Substitutions in a minibinder against a Sulfolobaceae universal stress protein

A histidine near the end of a helix marked the binding site on this universal stress protein from Sulfolobaceae. The site also took in the target's last strand, a loop of basic and hydrophobic residues, and the face of another helix. The starting binder was a 63-residue miniprotein. All structures and outcomes here were computed rather than measured, so every effect on binding is a prediction.

Target sequence: MVFKNIIVAYDGSENAKRALDVAIDLAKKYEAKLTIIEAIDTSVLVGMGLGPVPGEVINEMYNKAKRDIEEAKAKAINSGVKNVEGVNVEGDPATVVIDYAGKTGADLIVTGSRGLSTVKRIFLGSVSSRIVHEAKTPVLVVK

Starting binder: MEILALLVRLVDPESDERAFIYITRDDDGNLEPEPIDGDPEDDYEVGEVVEIDDIILEEVAVQ

Predicted structure:
């Protein structure tokens, strides 16, 4: 397989940073475009039972996403990826990634796992599980 | 044996059938693609060996 348009799902977690490192290396080896995508999902706060989410919390979610993308892009550029893009998209993380891959014609999605290094299985989180089972694009889940 | 990554590919768009391929490192340090029959979140059996691009094997192993 040859990949020319790689998307990596990112959220700044350690799992996502490992996925980013793999995606960077693949993008360099294939001479591919790398898109670093992070969803901004305010719906996670509704489960706190507090009603409307305070504006300061919303603003910090946007600021974190911006910082995450800036840091990830800088890492990719400094590592030698020639064609790098970073995007933040509002919405459910799995939906955002799946839809973006379809719209842009991505040929690989790279994502992290909650992963155990056991002999029997990789441990998927809810976002990775949805991407793995719903995306039409090939998916590489990194431990 | 250590699981390093999972590669997933849609093999039949009409049935929504997917291939699930673990990338593993064995006790000797060899990198192996190990397809599974079933779903990685359920009980599964190891399928027949397939080939995948060595670039993928090598780059997941660096981590």
């Amino acid at each position: 397989m040859v990949f020319k348009n790689i998307i990596v799902a990112y959220d700044g977690s350690e799992n996502a940073k490992r996925a980013l490192d793999v995606a960077i290396d693949l993008a360099k080896k294939y001479e591919a475009k790398l898109t670093i995508i992070e969803a901004i999902d305010t719906s996670v706060l509704v489960g706190m039972g507090l009603g409307p989410v305070p504006g300061e919390v919303i603003n910090e979610m946007y600021n974190k996403a911006k910082r995450d993308i800036e840091e990830a892009k800088a890492k990719a550029i400094n590592s030698g990826v020639k064609n790098v893009e970073g995007v933040n998209v509002e919405g459910d993380p799995a939906t955002v990634v799946i839809d973006y891959a379809g719209k842009t014609g991505a040929d690989l999605i790279v994502t992290g796992s909650r992963g155990l290094s056991t002999v029997k299985r990789i441990f998927l989180g809810s976002v990775s599980s949805r991407i793995v089972h719903e995306a039409k694009t090939p998916v590489l889940v990194v431990k | 044996m250590e699981i390093l990554a999972l590669l997933v590919r849609l093999v039949d768009p009409e049935s929504d059938e997917r291939a699930f391929i673990y990338i593993t490192r064995d006790d000797d340090g060899n990198l192996e693609p190990e397809p599974i029959d079933g779903d990685p979140e359920d009980d599964y059996e190891v399928g027949e060996v397939v080939e995948i691009d060595d670039i993928i094997l090598e780059e997941v192993a660096v981590q």

The binder's first strand paired with the target's last strand through backbone hydrogen bonds. Its second strand and a loop met the histidine, target H133, while its helix lay against target V22, D25, L26, K29 and Y30. Each mutant was made from the current lead and compared with it, beginning with this design.

The first mutant combined A5→L, D39→Q and D42→E. Binder A5 had grazed target L140, V141 and V142, D39 had hydrogen-bonded to target H133, and D42 had brushed target R121. It ranked far lower, with no reliable bound arrangement. Leucine may have crowded the paired strands, but its effect could not be separated from the loop changes.

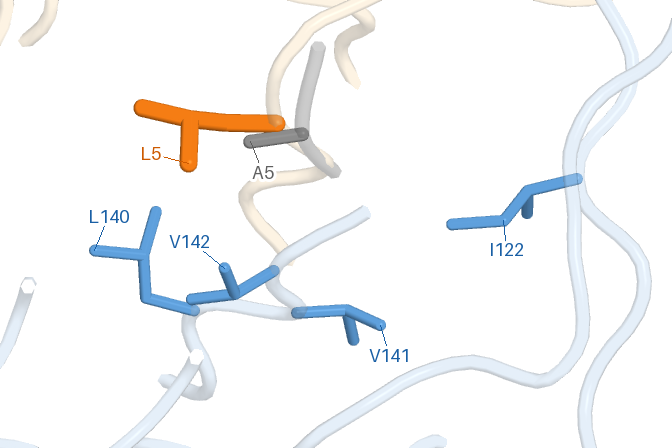
A5→L near target I122 and L140 to V142, with the old side chain gray, the new one orange and target residues blue. Each close-up shows one of several predicted models, with close polar atoms joined by dashes; only those that persist from model to model count as bonds in the text.

Next, L10→P replaced a first-strand leucine that rested against target K136. The predicted loss was large. Proline lay against target P138 instead, and binder E2 lost its salt bridge to target K143, although D16 gained one to target K136. Proline lacks an amide hydrogen and restricts the backbone, which probably suited this strand poorly.

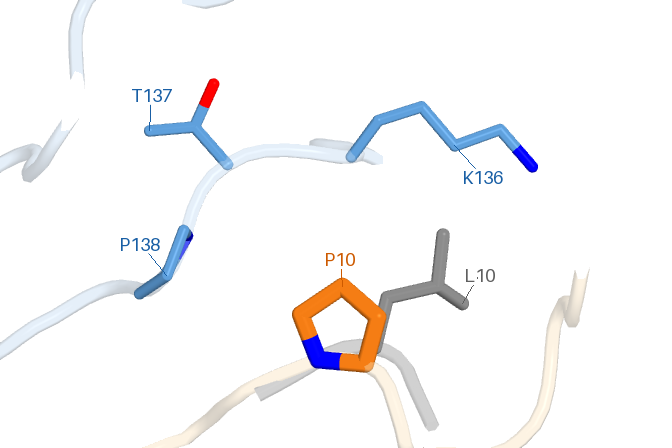
L10→P beside target K136, T137 and P138.

L4→W enlarged a first-strand residue whose backbone hydrogen-bonded to target K143. This mutant ranked lower. Tryptophan kept that bond and reached target V22, but the binder lost contacts from L6, D53 and I55 to target I122, Y30 and K29, respectively. Fitting the bulky ring may have disturbed packing elsewhere.

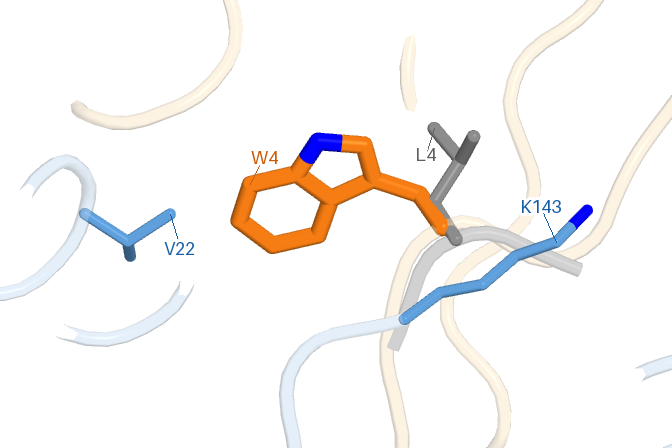
L4→W with target V22 and K143.

In the second strand, R18→E reversed the charge of an arginine that hydrogen-bonded to the target backbone from V132 to A135. A large predicted loss followed, and the binder could not be placed with confidence. Carbonyl oxygens exposed at the end of a helix favor positively charged donors, so glutamate was probably repelled where arginine had capped the helix.

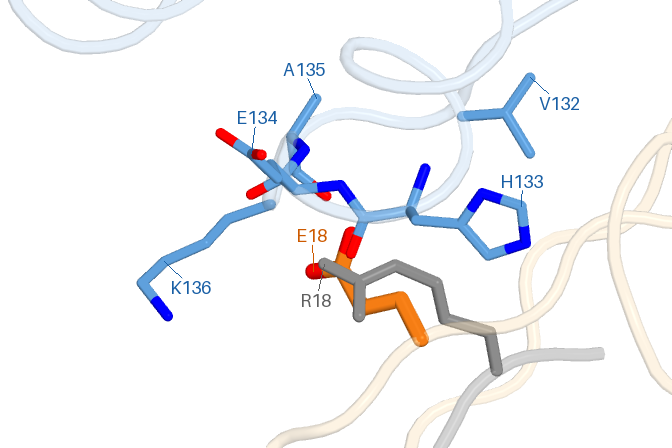
R18→E, overlaid on the earlier pose, with target V132 to K136.

E41→Y altered a loop glutamate that touched target L124 and hydrogen-bonded to S129. It ranked far below the current lead. Tyrosine still met target L124 but bonded to the backbone of I122 instead, and the binder shifted. The ring was perhaps too large to preserve the original fit near the serine.

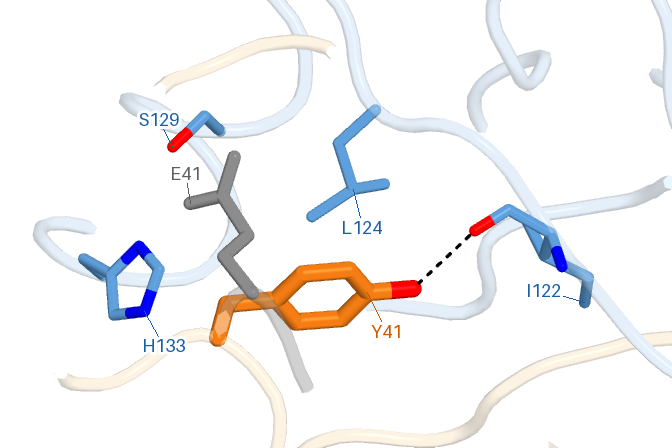
E41→Y among target I122, L124, S129 and H133.

I3→M, Y44→E and Q63→Y came together. Binder I3 had leaned on target K120 and R121, Y44 had bonded to the backbone of target K120, and the terminal Q63 had touched target D21 and V22. The result was a large predicted loss. Methionine moved to target L116 and I122, glutamate made a backbone hydrogen bond with R121, and tyrosine met D25. Binder L6 and Y22 also lost contacts, suggesting a wider disturbance that could not be traced to one substitution.

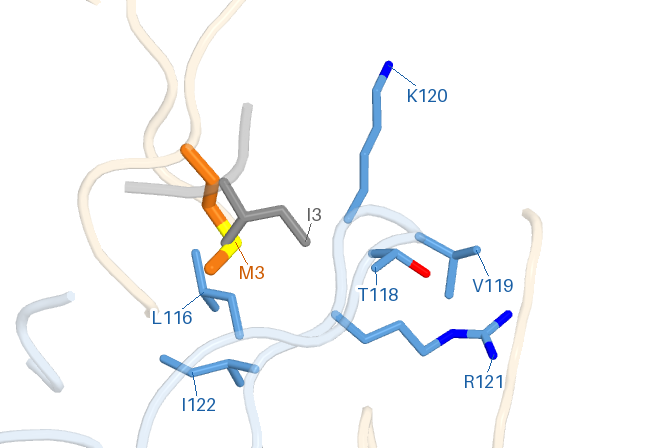
I3→M beside target L116 and T118 to I122.

Another mutant carried E2→R, D39→P and E59→N. Binder E2 had formed a salt bridge with target K143, and D39 had bonded to target H133. In the helix, E59 had lain against target D25 and L26 and paired with K29. The mutant ranked far lower. Proline still touched the histidine, but neither arginine nor asparagine held a steady contact, and the binder shifted, losing its backbone bond to target K143. Repulsion between the new arginine and that lysine may have contributed.

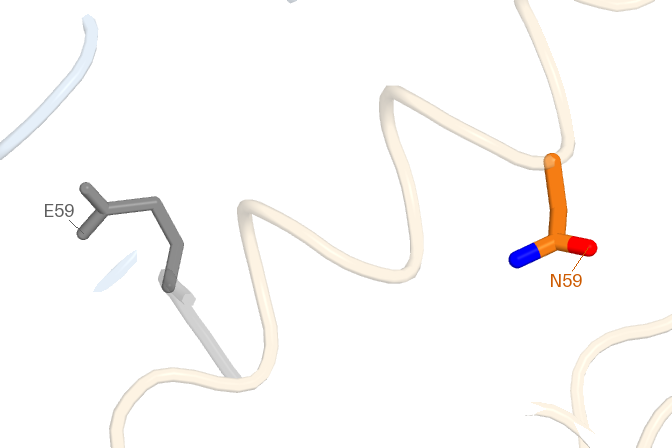
E59→N, with the old binder overlaid on the new pose and no target residue near enough to draw.

E59→T changed only that helix glutamate, whose salt bridge to target K29 placed it near the like charge of target D25. The predicted gain was large, and this mutant became the current lead. Threonine nestled against target V22, D25 and L26 and hydrogen-bonded to both D25 and K29. A short, neutral side chain probably relieved the repulsion, while its hydroxyl could serve acid and base alike.

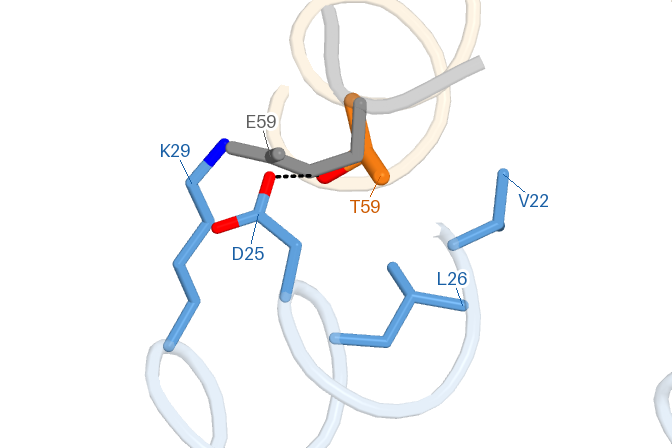
E59→T with target V22, D25, L26 and K29.

A5→L had been tried earlier; now A5→M joined L6→I and T59→Q. Binder A5 had grazed target L140 and V141, L6 had packed against target I122 and V141, and T59 had bonded to target D25 and K29. This combination ranked far lower. Methionine reached target V22, L140 and V142, and isoleucine met L116 and I122, but glutamine kept only L26. Losing threonine's hydrogen bonds was a plausible cause, though not an isolated one.

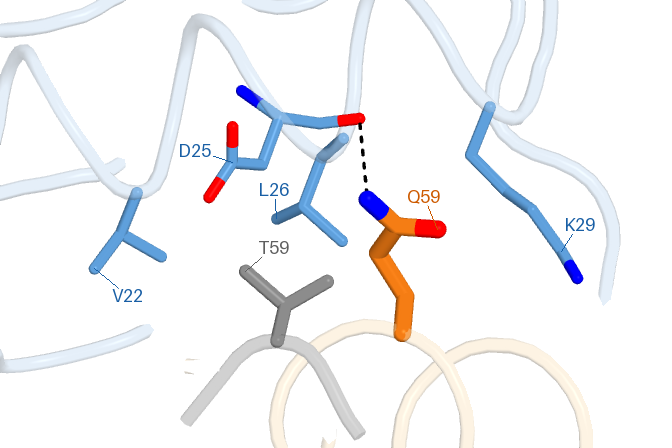
T59→Q facing target V22, D25, L26 and K29.

Y22→L, D53→P and V60→I followed. In the second strand, Y22 had touched target R121 and I122 and bonded to the latter's backbone. Loop residue D53 had bonded to target Y30, and helix residue V60 had scarcely reached target L140. The mutant ranked higher and became the current lead, carrying all three substitutions along with T59. Leucine packed against target I122, proline against M1 and isoleucine against V22, while binder P40 gained a backbone hydrogen bond with target I122. Better hydrophobic packing may have outweighed the lost polar contacts, but the credit belonged to the set.

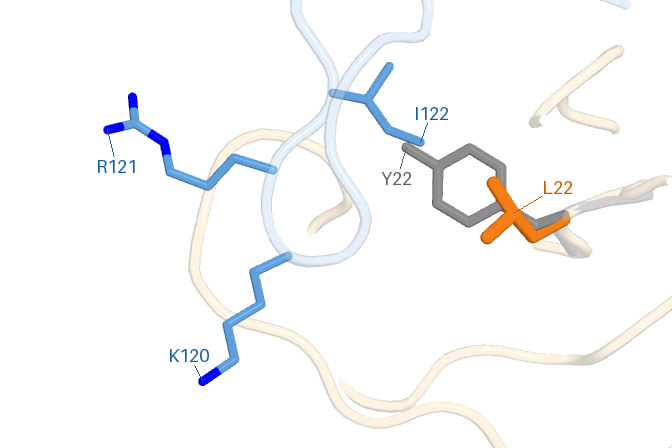
Y22→L beside target K120, R121 and I122.

L10→P was then tried on this background, where the leucine still rested on target K136. It brought a predicted loss. Proline only skimmed target P138, consistent with the earlier inference that it was a poor replacement in this strand.

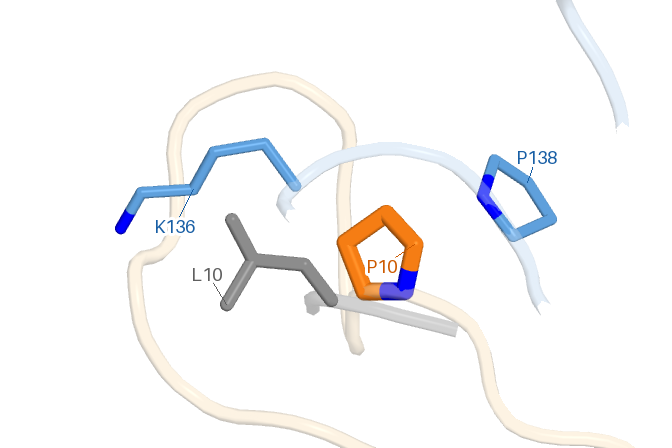
L10→P with target K136 and P138.

The next mutant joined L10→P to S15→P and I55→A. Binder L10 had touched target K136, loop residue S15 had no lasting target contact, and helix residue I55 had lain on target K29 and Y30. It ranked far lower and gave no dependable pose. L10→P was already unfavorable alone, and the other changes may have compounded it.

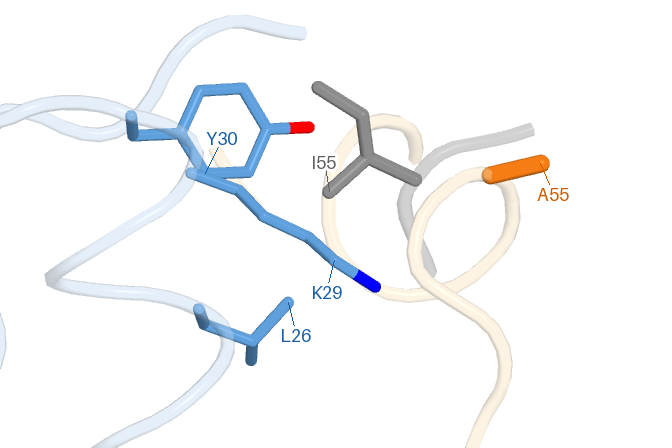
I55→A, overlaid on the earlier pose, with target L26, K29 and Y30.

Taken alone, I55→A shortened the side chain lying on target K29 and Y30. The ranking was essentially unchanged, and the current lead kept its isoleucine. Alanine touched the same residues and suits helices well, so the extra bulk appeared dispensable.

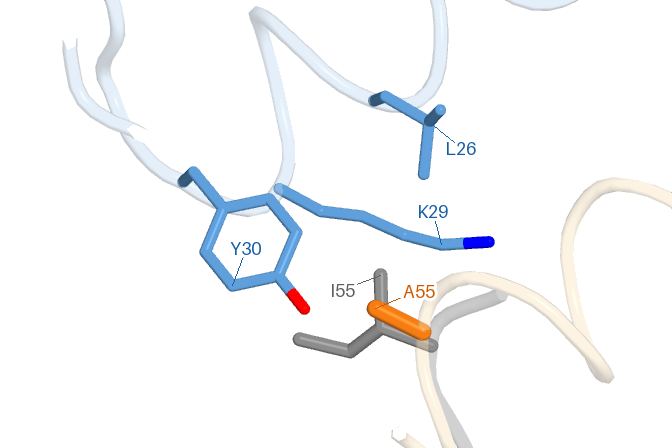
I55→A against target L26, K29 and Y30.

L4→F, V8→A and E58→D were tested together. Binder L4 and V8 had made backbone bonds to target K143 and V139, V8 had also packed against target V132, and E58 had brushed target K29. A large predicted loss resulted. The backbone bonds survived, but phenylalanine added no packing and alanine no longer reached target V132. A gap there was one possible cause, and aspartate's weaker preference for helices another.

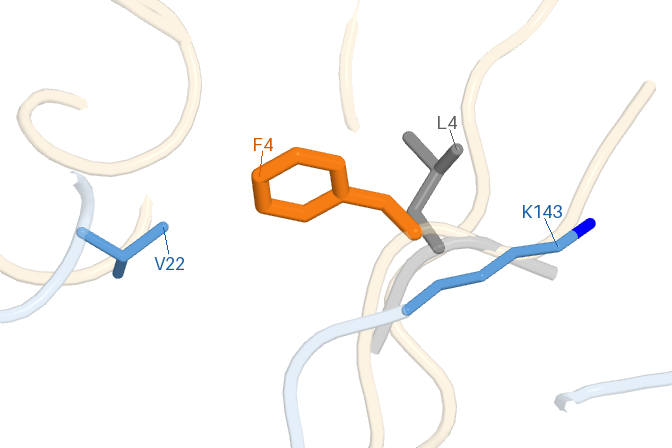
L4→F near target V22 and K143.

S15→P, I55→A and E58→D changed the noncontacting loop serine and the helix residues near target K29 and Y30. This mutant fell far below the current lead in rank. Contacts at the substituted positions stayed the same, yet binder T59 lost its bond to target D25 and Q63 left target V22. Since I55→A had been tolerated alone, suspicion fell on the other two substitutions.

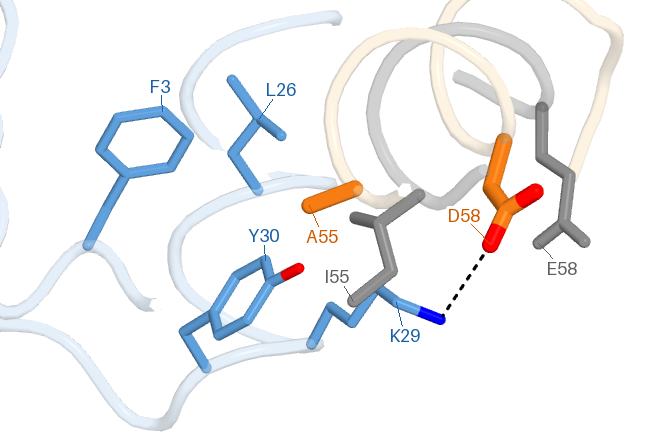
I55→A and E58→D with target F3, L26, K29 and Y30.

E58→G removed a helix side chain that only grazed target K29. It ranked about level with the current lead and was not carried forward. Glycine remained at the fringe of that lysine, suggesting that the glutamate contributed little to the interface.

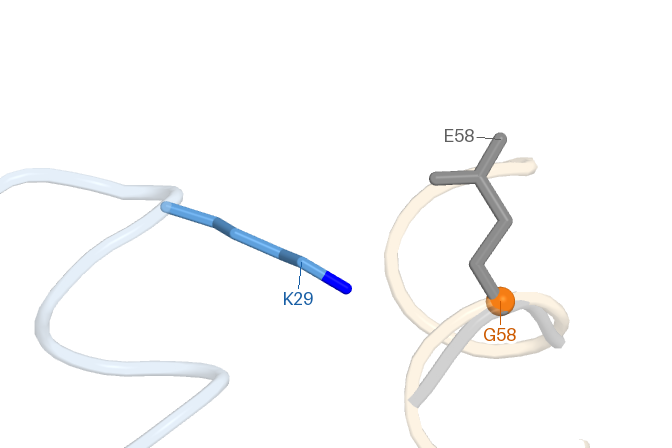
E58→G beside target K29.

S15→P by itself altered the loop serine, which had no steady partner on the target. The predicted loss was large. Proline made no lasting contact either, but binder E2 lost its salt bridge to target K143, and T59 its bond to target D25. Local contacts did not explain this; a constrained loop may have altered the binder's shape.

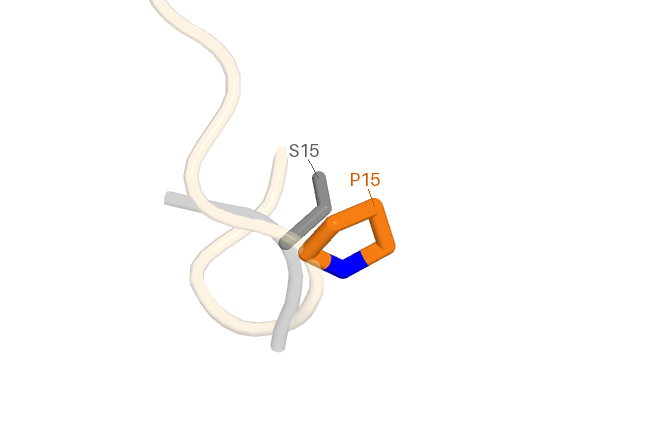
S15→P, with no target residue near enough to draw.

I3→M, A5→L and V8→L all fell in the first strand. Binder I3 had packed against target L116, A5 had lightly touched target L116, L140 and V141, and V8 had met target V132 and V139. The mutant ranked far lower, and no convincing complex emerged. Longer side chains may have obstructed strand pairing, although none was tested alone.

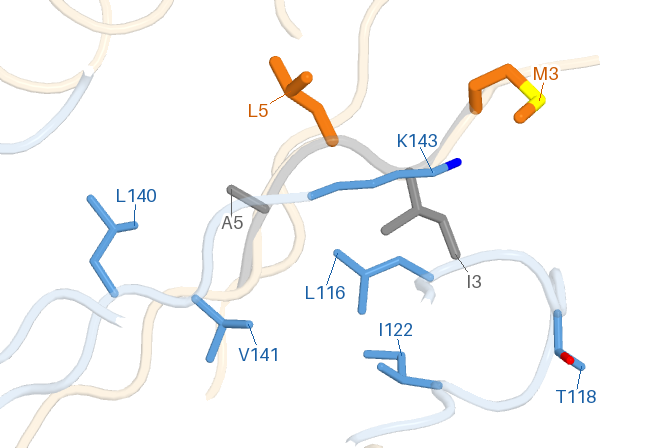
I3→M and A5→L among target L116, T118, I122, L140, V141 and K143.

L7→P, R18→K and I56→V replaced the binder's partners for target L140, the helix end around H133, and F3, respectively. The outcome was a large predicted loss, with no trustworthy placement of the binder. Proline could have broken the strand, and lysine cannot reproduce arginine's spread of hydrogen bonds, but the individual effects remained unresolved.

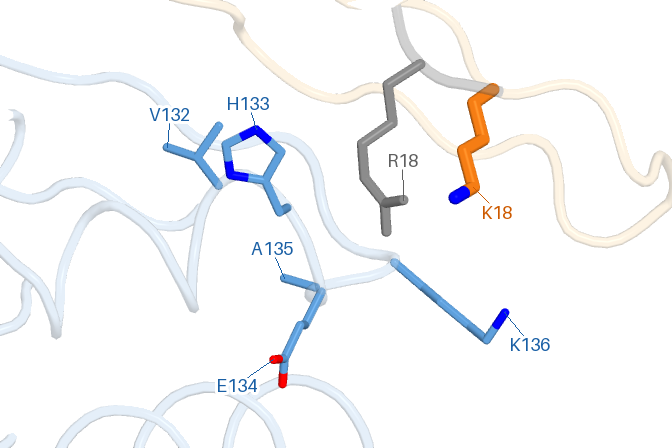
R18→K with target V132 to K136.

The best design overall carried Y22→L, D53→P, E59→T and V60→I. It ranked far higher than the start, and its interface was predicted with confidence.

Final binder: MEILALLVRLVDPESDERAFILITRDDDGNLEPEPIDGDPEDDYEVGEVVEIPDIILETIAVQ

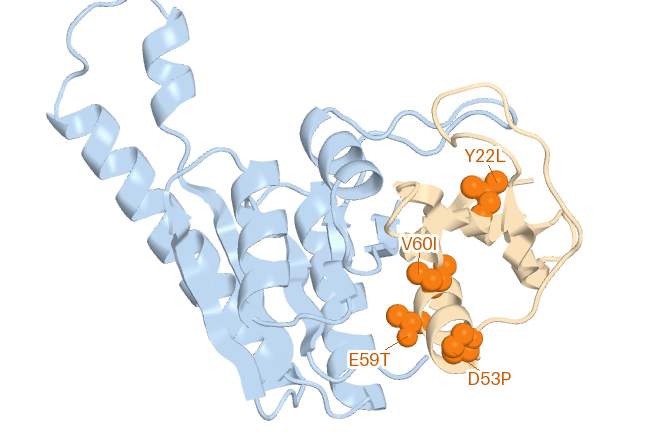
The final complex, with the target pale blue, the binder pale orange and the side chains that differ from the start as orange spheres.

For this target, the predictions favored a binder strand pairing through L4, L6 and V8 with target K143, V141 and V139, with moderately sized hydrophobic side chains along it and leucine at position 10. They favored arginine at 18 to cap the helix around target H133, and glutamate at 41 to reach target S129. The clearest predicted gain came from a small, neutral hydroxyl side chain at 59, between target D25 and K29. Nonpolar residues at 22, 53 and 60 were favored as a group, while 55 tolerated alanine and 58 glycine. The predictions argued against proline at 10 or 15, an acid at 18 or 59, and large aromatic rings at 4 or 41. Enlarging A5 also looked risky, though it was only ever tried alongside other substitutions.